Target: lineage-specific thermal regulator protein from Bacillota.

Target sequence: MTEDMQSVVKGMQQELRRGAIALCVMSQLASPKYGYALVERLEQSGMPVEPGTLYPLLRRLEKQGLLVSEWETAGPKPRKYYAMSRDGRRVFDLLRKDWADMQTTINAMIQEGGSNGQ

Starting minibinder sequence: MTRDEIKNAIELINDAIDELMKLPEDELMTKEEIRELLLKVAKKDGRDKTSYYYYVENALNAWLDKQPELISVSDVISFFSKLLFELENMR

Computed backbone of the complex, before any changes:
């Protein structure tokens, strides 16, 4: 596979993951987490997300009212926690159900398209 | 930096990211446009002569020295996001 084709594949993989990343991030914010702890948690779960992708996403979700953030001041250094808002939990529950339905449909379509000589 | 300075640096960087997210992610910026964006964000609230502004400005300039003249908005956002990650891990 050429370097140009490897770049095309990587770009398409990023597009495929874009919607799923938001769902995965929200799933981890049922309880409050630091941004850096979230990076580590996602890596451990097999969905690694660079800080360069994660922090803009967190900012966008907060501006949409789906996340809240608070400064923790009790510790030795200031840290910012993120968690789903009440609206965020509602949206996450809807998106989780939508994802399950979409997964079934997509899997059926991919099976049909991938069958050769059947 | 003190606890307050770290917090203020993080807030300044988030404000810069907010401005960058208003632009198309594949739009190209010159190094000077990027410096001017940070300065403009800082001047809104009179933050442009603080120790934490100079910290962020120095980090930005050090990174820019290693970049081509034209840099995508997404790469600039990525730089600021990585700086946030570093600041959150500061002792």
């Amino acid at each position: 596979m050429t370097e140009d084709m490897q770049s095309v594949v990587k770009g398409m993989q990023q597009e495929l993951r874009r919607g799923a990343i938001a769902l995965c991030v929200m799933s981890q914010l049922a309880s409050p987490k630091y941004g850096y702890a979230l990076v580590e948690r996602l890596e451990q779960s097999g969905m690694p997300v660079e800080p360069g992708t994660l922090y803009p996403l967190l900012r966008r979700l907060e501006k949409q009212g789906l996340l809240v953030s608070e400064w923790e001041t009790a510790g030795p250094k200031p840290r910012k926690y993120y968690a789903m808002s009440r609206d965020g939990r509602r949206v996450f529950d809807l998106l989780r159900k939508d994802w399950a339905d979409m997964q079934t449909t997509i899997n059926a379509m991919i099976q049909e398209g991938g069958s050769n000589g059947q | 930096m003190t606890r307050d300075e770290i917090k203020n640096a993080i807030e300044l960087i988030n404000d810069a990211i907010d401005e960058l997210m208003k632009l198309p992610e594949d739009e190209l910026m010159t190094k000077e446009e990027i410096r001017e964006l940070l300065l403009k964000v800082a001047k809104k609230d009179g933050r442009d002569k603080t120790s934490y502004y100079y910290y962020v400005e120095n980090a930005l300039n050090a990174w820019l020295d290693k970049q081509p003249e034209l840099i995508s908005v997404s790469d600039v956002i990525s730089f600021f996001s990585k700086l946030l990650f570093e600041l959150e891990n500061m002792r």

All structures and outcomes here are computed predictions, and none has been confirmed by experiment.

## Trial 1: D18E

With D18E, in the binder's first helix, predicted affinity decreases. The aspartate rests against the target's R59 and forms a salt bridge with it. The longer glutamate keeps that bridge and adds one to the target's K63, shifting its packing there too. These contacts look reasonable and do not explain the loss. The starting sequence remains the working design.

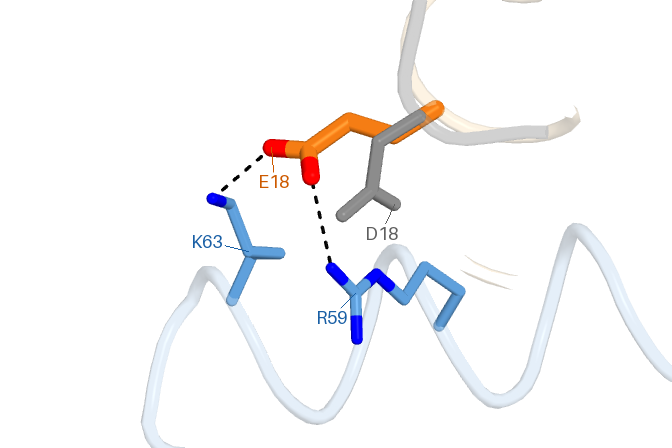
D18E beside target residues R59 and K63, with the old side chain in gray, the new one in orange and the target's residues in blue. Throughout, dashed lines are the polar contacts of just the one model drawn; the discussion ignores those that don't recur across predictions.

## Trial 2: R3W/S81W/M90W

R3W/S81W/M90W makes the design far less likely to bind, by the model, and is dropped. In the working design, R3 in helix 1 hydrogen-bonds to the backbone of target T73 and lies against P78. S81 in helix 4 sits on target G52, and the backbone of loop residue M90 bonds to target K77. The variant cannot be placed reliably, so its contacts are unknown. Tryptophan may be too bulky where serine approaches the target closely, but no single mutation can be blamed.

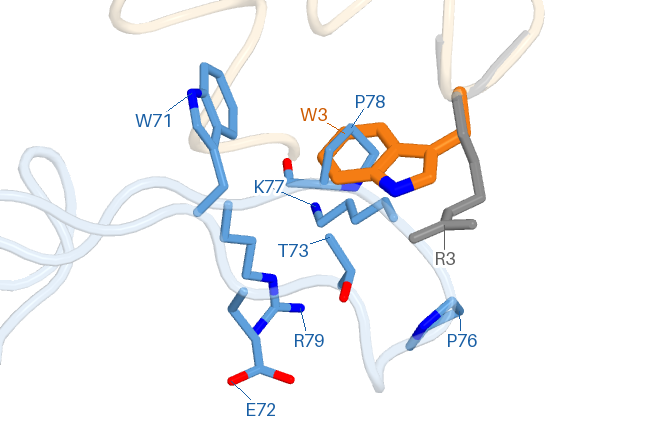
R3W, overlaid on the working design's pose, with target residues W71, E72, T73 and P76 to R79.

## Trial 3: I6F/N14Y/S81N

Predicted affinity decreases sharply with I6F/N14Y/S81N, and the working design stands. The binder's I6 and N14, both in helix 1, touch the target's P78 and R59 respectively, while S81 meets target G52. All three replacements are larger, so crowding is a possible cause, though the model offers no dependable arrangement in which to check it.

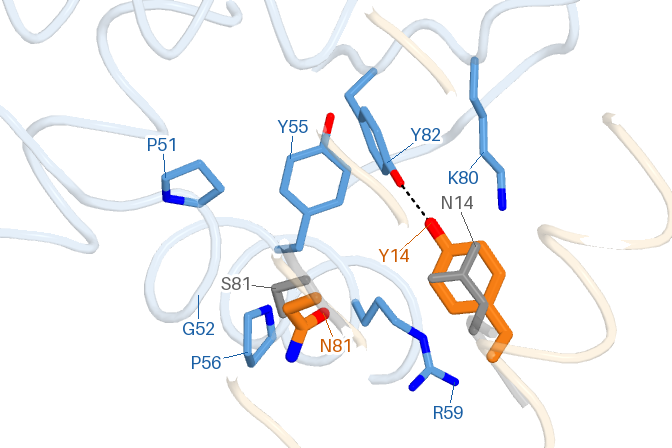
S81N and N14Y among target residues including P51, G52, Y55, R59 and K80.

## Trial 4: M90L

M90L, in the loop at the binder's C-terminus, leaves predicted affinity essentially unchanged. Both residues hydrogen-bond to the target's K77 through their own backbone, which probably explains why exchanging these hydrophobic side chains matters little. The working design keeps M90.

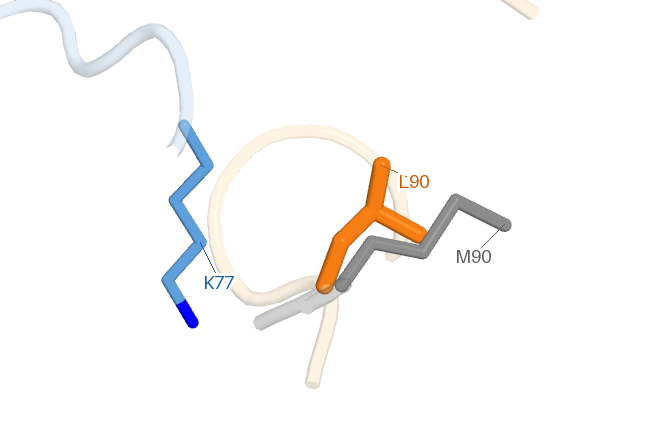
M90L next to target residue K77.

## Trial 5: E11R/D15N/D18I

The helix 1 mutations E11R/D15N/D18I bring a large decrease in predicted affinity and are not kept. E11 lies against the target's W71 and hydrogen-bonds to it, while D15 and D18 form salt bridges with target R59. The variant has no trustworthy modelled position. Removing three acidic groups and adding an arginine plausibly makes this helix a poor partner for a positively charged surface.

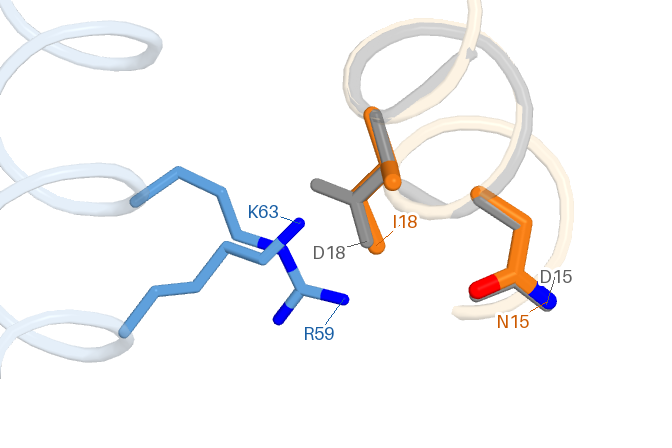
D18I and D15N, overlaid on the working design's pose, with target residues R59 and K63.

## Trial 6: E11R/D18I/S78A

By the model, E11R/D18I/S78A is much less likely to bind, so it is set aside. The mutations remove the carboxylates of E11 and D18, which engage the target's W71 and R59, and trim a helix 4 serine that only grazes target G52. Where the variant would sit is uncertain. Leaving the binder's D15 intact is evidently not enough to sustain this combination.

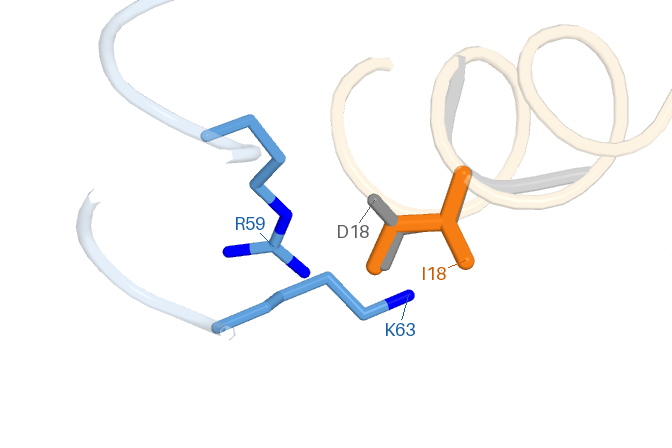
D18I, superimposed on the working design's pose, near target residues R59 and K63.

## Trial 7: D18M/E25D/S78F

D18M/E25D/S78F decreases predicted affinity greatly and is discarded. Methionine cannot reproduce D18's salt bridge to target R59. E25D shortens a loop side chain that pairs with target R18, and S78F puts a large ring near target G52. Any of these could contribute, and the predicted complex is too uncertain to distinguish them.

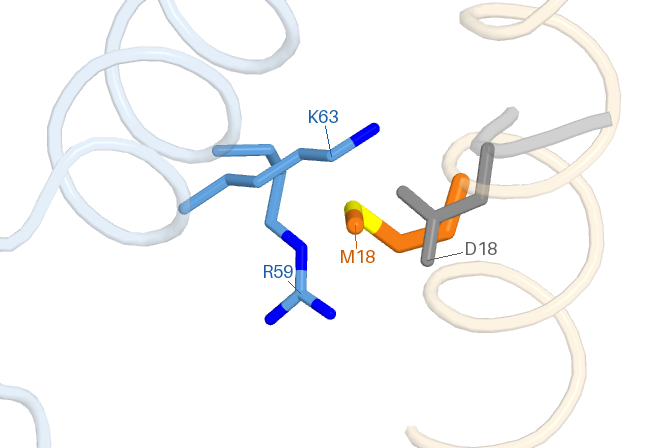
D18M with target residues R59 and K63.

## Trial 8: F85L

With F85L, in helix 4, predicted affinity increases. The phenylalanine contacts the target's Y36, V39, P51 and Y55, whereas leucine retains only Y36. Nearby, the binder's S81 moves from target G52 onto P51 and hydrogen-bonds to its backbone. In helix 1, D15 loses its salt bridge to target R59, and D18 stops packing against that residue.

The smaller side chain may let helix 4 settle into a better position, which would explain an improvement despite the lost contacts. F85L enters the working design.

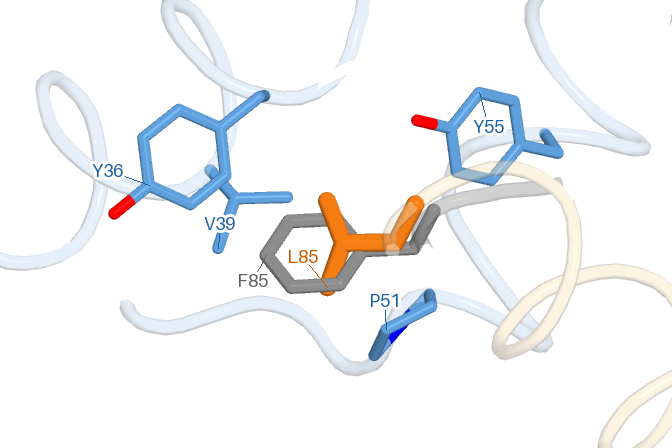
F85L among target residues Y36, V39, P51 and Y55.

## Trial 9: D18E alongside L85

D18E, now made in the design carrying L85, causes a large decrease in predicted affinity. Here aspartate already bridges to both R59 and K63 of the target, and glutamate keeps those bridges while adding packing against R59. Elsewhere, the binder's D15 regains target R59 and L85 touches target P51. However, binder N14 and I17 lose their packing on target R59 and P56 respectively, and S81 loses its bond to the target's P51 backbone.

The extra methylene may nudge the binder out of its better fit, a reminder that a conservative mutation can have distant effects. D18 stays.

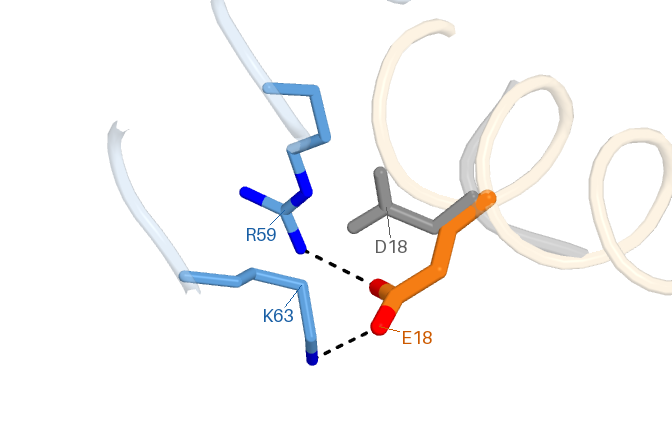
D18E in the design carrying L85, with target residues R59 and K63.

## Trial 10: R3H/K7F/R91Q

The model finds R3H/K7F/R91Q far less likely to bind, and the working design is unchanged. R3's hydrogen bonds to the target backbone at T73 and G75 give way to a histidine bond at P76, with packing on K77 and P78. F7 keeps the lysine's contact with target W71 but loses P78. At the binder's end, R91 only brushes target K77, while Q91 rests on target R79. Binder E11 also gains a salt bridge to target K80.

An altered grip on the target loop may outweigh the gains, but the three effects cannot be separated.

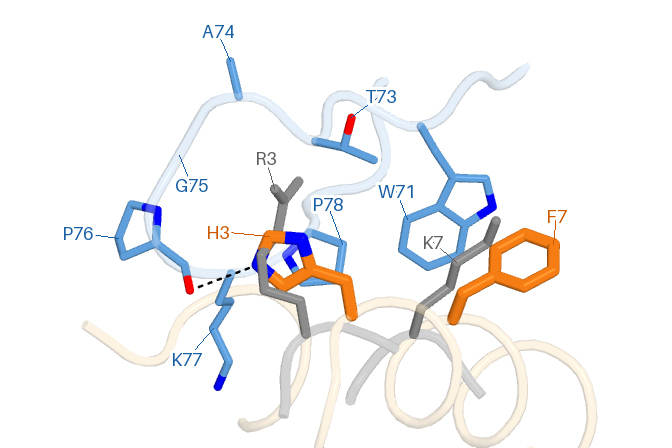
R3H and K7F with target W71 and the loop from T73 to P78.

## Trial 11: R3Y

R3Y increases predicted affinity and is carried forward. Arginine bonds to the backbone of target T73 and G75 and touches P78. Tyrosine bonds instead to the backbone of target E72 and lies along P76, K77 and P78. Aromatic rings generally pack well against proline, so a ring that can also donate a hydrogen bond probably suits this loop.

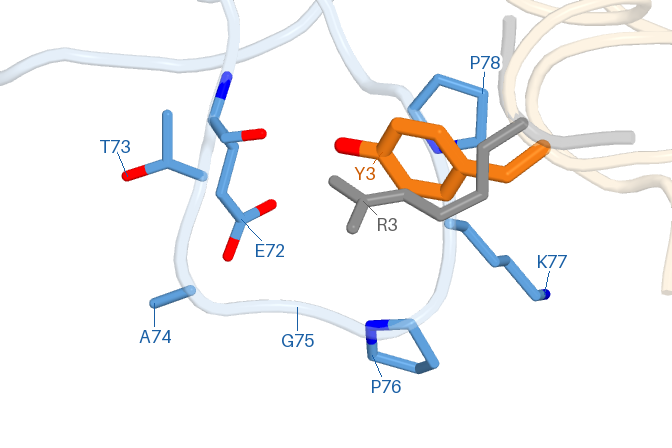
R3Y beside the target loop from E72 to P78.

## Trial 12: D18V

Predicted affinity decreases steeply with D18V. Aspartate's salt bridges to the target's R59 and K63 disappear, and valine hardly reaches R59. Binder N14 gains a hydrogen bond to R59, and L85 gains packing on target V39 and P51. Meanwhile, binder M21 loses target R60, and E88 loses its bond to the target's Y36 backbone.

This single mutation suggests that charge matters at position 18, while the glutamate trials suggest that length matters too. The working design retains aspartate.

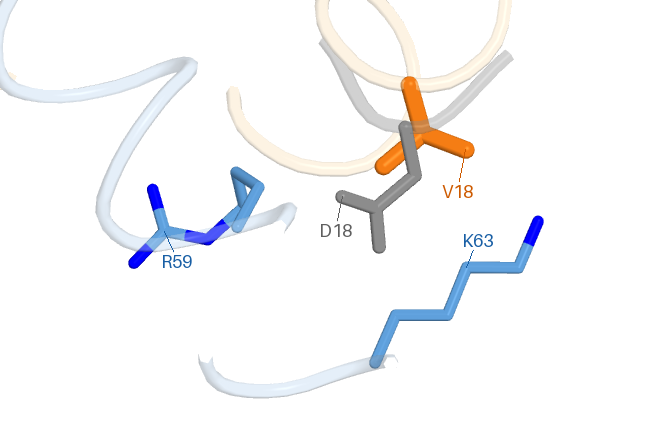
D18V facing target residues R59 and K63.

## Trial 13: I10M/N14M/M21D

I10M/N14M/M21D, all in helix 1, makes the design more likely to bind, by the model. M10 keeps the isoleucine's contact with target W71. Where N14 touches only target R59, M14 also reaches W71 and K80. D21 exchanges methionine's packing on target P56 and R60 for a salt bridge with R60, and binder I77 gains a contact with target G52.

Broader nonpolar packing and the new charge pair are both plausible contributors, though neither is tested alone. All three mutations join the working design.

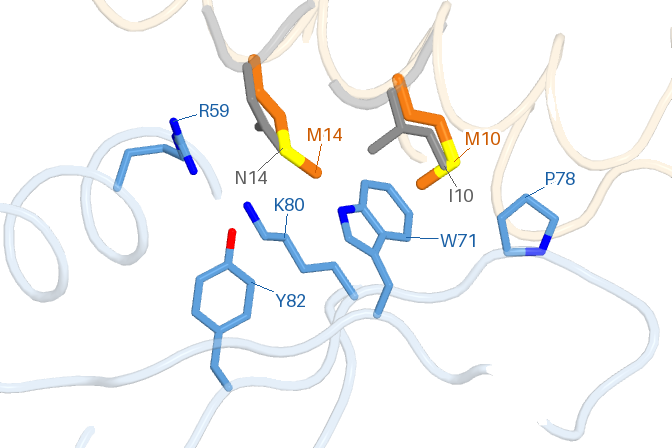
N14M and I10M with target residues R59, W71, P78, K80 and Y82.

## Trial 14: N89Q

Predicted affinity holds about steady with N89Q, at the end of helix 4. Either amide side chain lies against the target's Y36, so the added length appears to offer nothing new. N89 is retained.

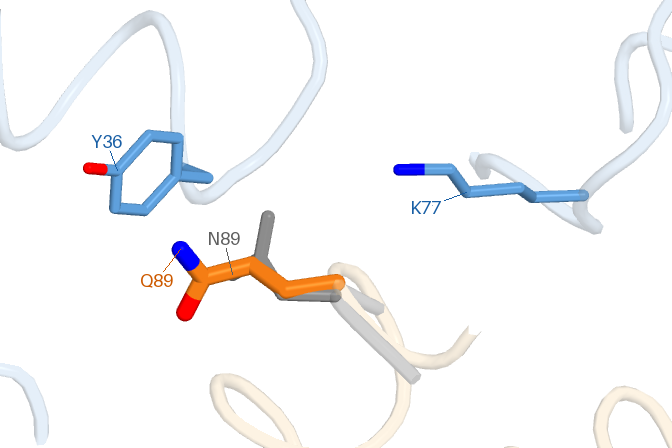
N89Q near target residues Y36 and K77.

## Trial 15: K7H/L85K/N89S

K7H/L85K/N89S is far less likely to bind, according to the model, and is not adopted. In the working design, K7 lies across the target's W71 and P78, while L85 and N89 both meet target Y36. The variant's contacts cannot be read with confidence. A charge at the largely nonpolar site around position 85 may be costly, as may the shorter reach at positions 7 and 89.

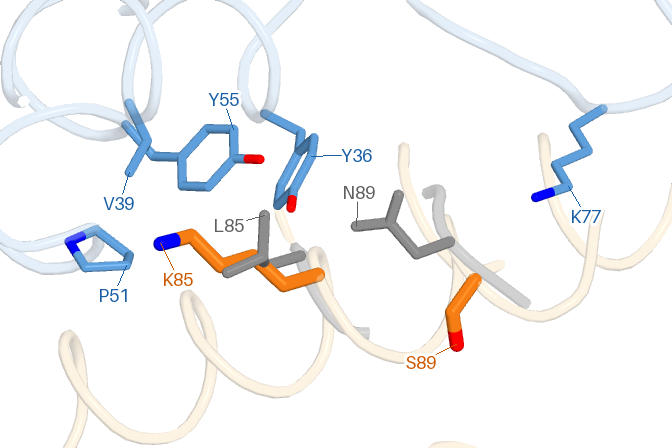
L85K and N89S, overlaid on the working design's pose, with target residues Y36, V39, P51, Y55 and K77.

## Trial 16: I77L/S81L/E88Y

The helix 4 mutations I77L/S81L/E88Y produce a large decrease in predicted affinity, leaving the working design as it is. I77 normally sits on target G52 and P56. S81 bonds to the target's P51 backbone, and E88 bonds to target Y55 and the backbone of G35 and Y36. No reliable complex emerges for the variant. Leucine lacks serine's hydroxyl and tyrosine is a poor substitute for a carboxylate, so lost hydrogen bonds and added bulk are likely explanations.

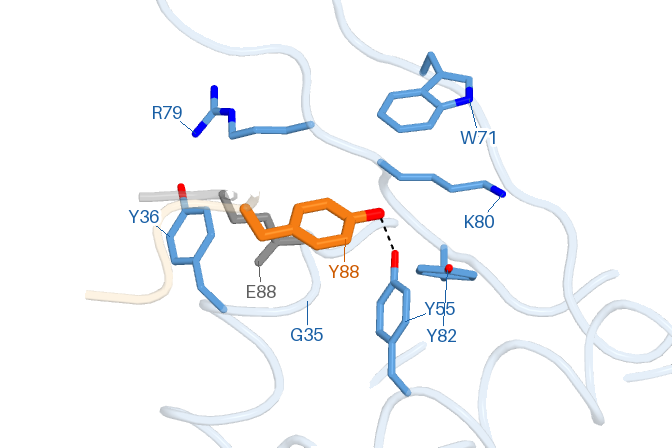
E88Y among target residues including G35, Y36, Y55 and W71.

## What the target wants

The best design carries R3Y/I10M/N14M/M21D/F85L. Its modelled interface is confident, and by the model it is far more likely to bind than the starting design.

Final sequence: MTYDEIKNAMELIMDAIDELDKLPEDELMTKEEIRELLLKVAKKDGRDKTSYYYYVENALNAWLDKQPELISVSDVISFFSKLLLELENMR

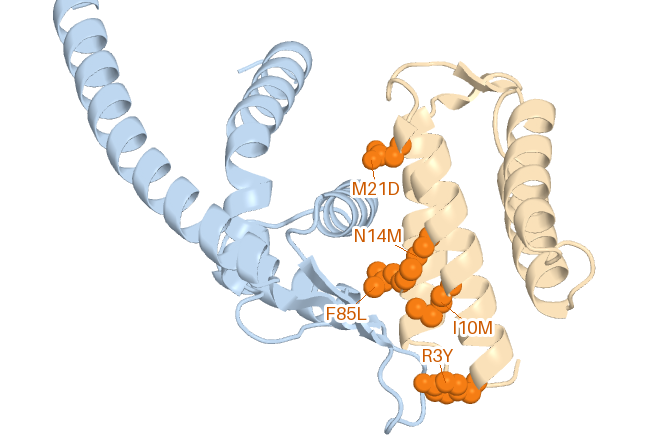
The whole final complex, with the target in pale blue, the binder in pale orange and the side chains that differ from the start as orange spheres.

Along binder helix 1, the predictions favor a packing surface followed by an acidic patch. Tyrosine at position 3 covers the target's P76 to P78 loop, supported by binder I6 and K7. K7, M10, E11 and M14 gather around target W71, with E11 supplying a hydrogen bond, and I17 meets target P56. Aspartates at 18 and 21 pair with the target's R59, K63 and R60. The evidence is clearest for D18, since M10, M14 and D21 are supported only as a group.

Along helix 4, the predictions favor aliphatic side chains at 77, 84 and 85 against the target's G52, P56, Y55 and Y36, with leucine preferred to phenylalanine at 85. The small hydroxyl side chain of S81 and the carboxylate of E88 bond to the target backbone, although neither is mutated alone. Positions 89 and 90 tolerate the conservative mutations tried.

The predictions argue against lengthening or neutralizing binder D18, and against combinations that strip acidic groups from helix 1, enlarge S81, put a charge at 85 or replace E88. They also favor judging a mutation by the fit of the whole interface, because a side chain can gain contacts while predicted affinity decreases.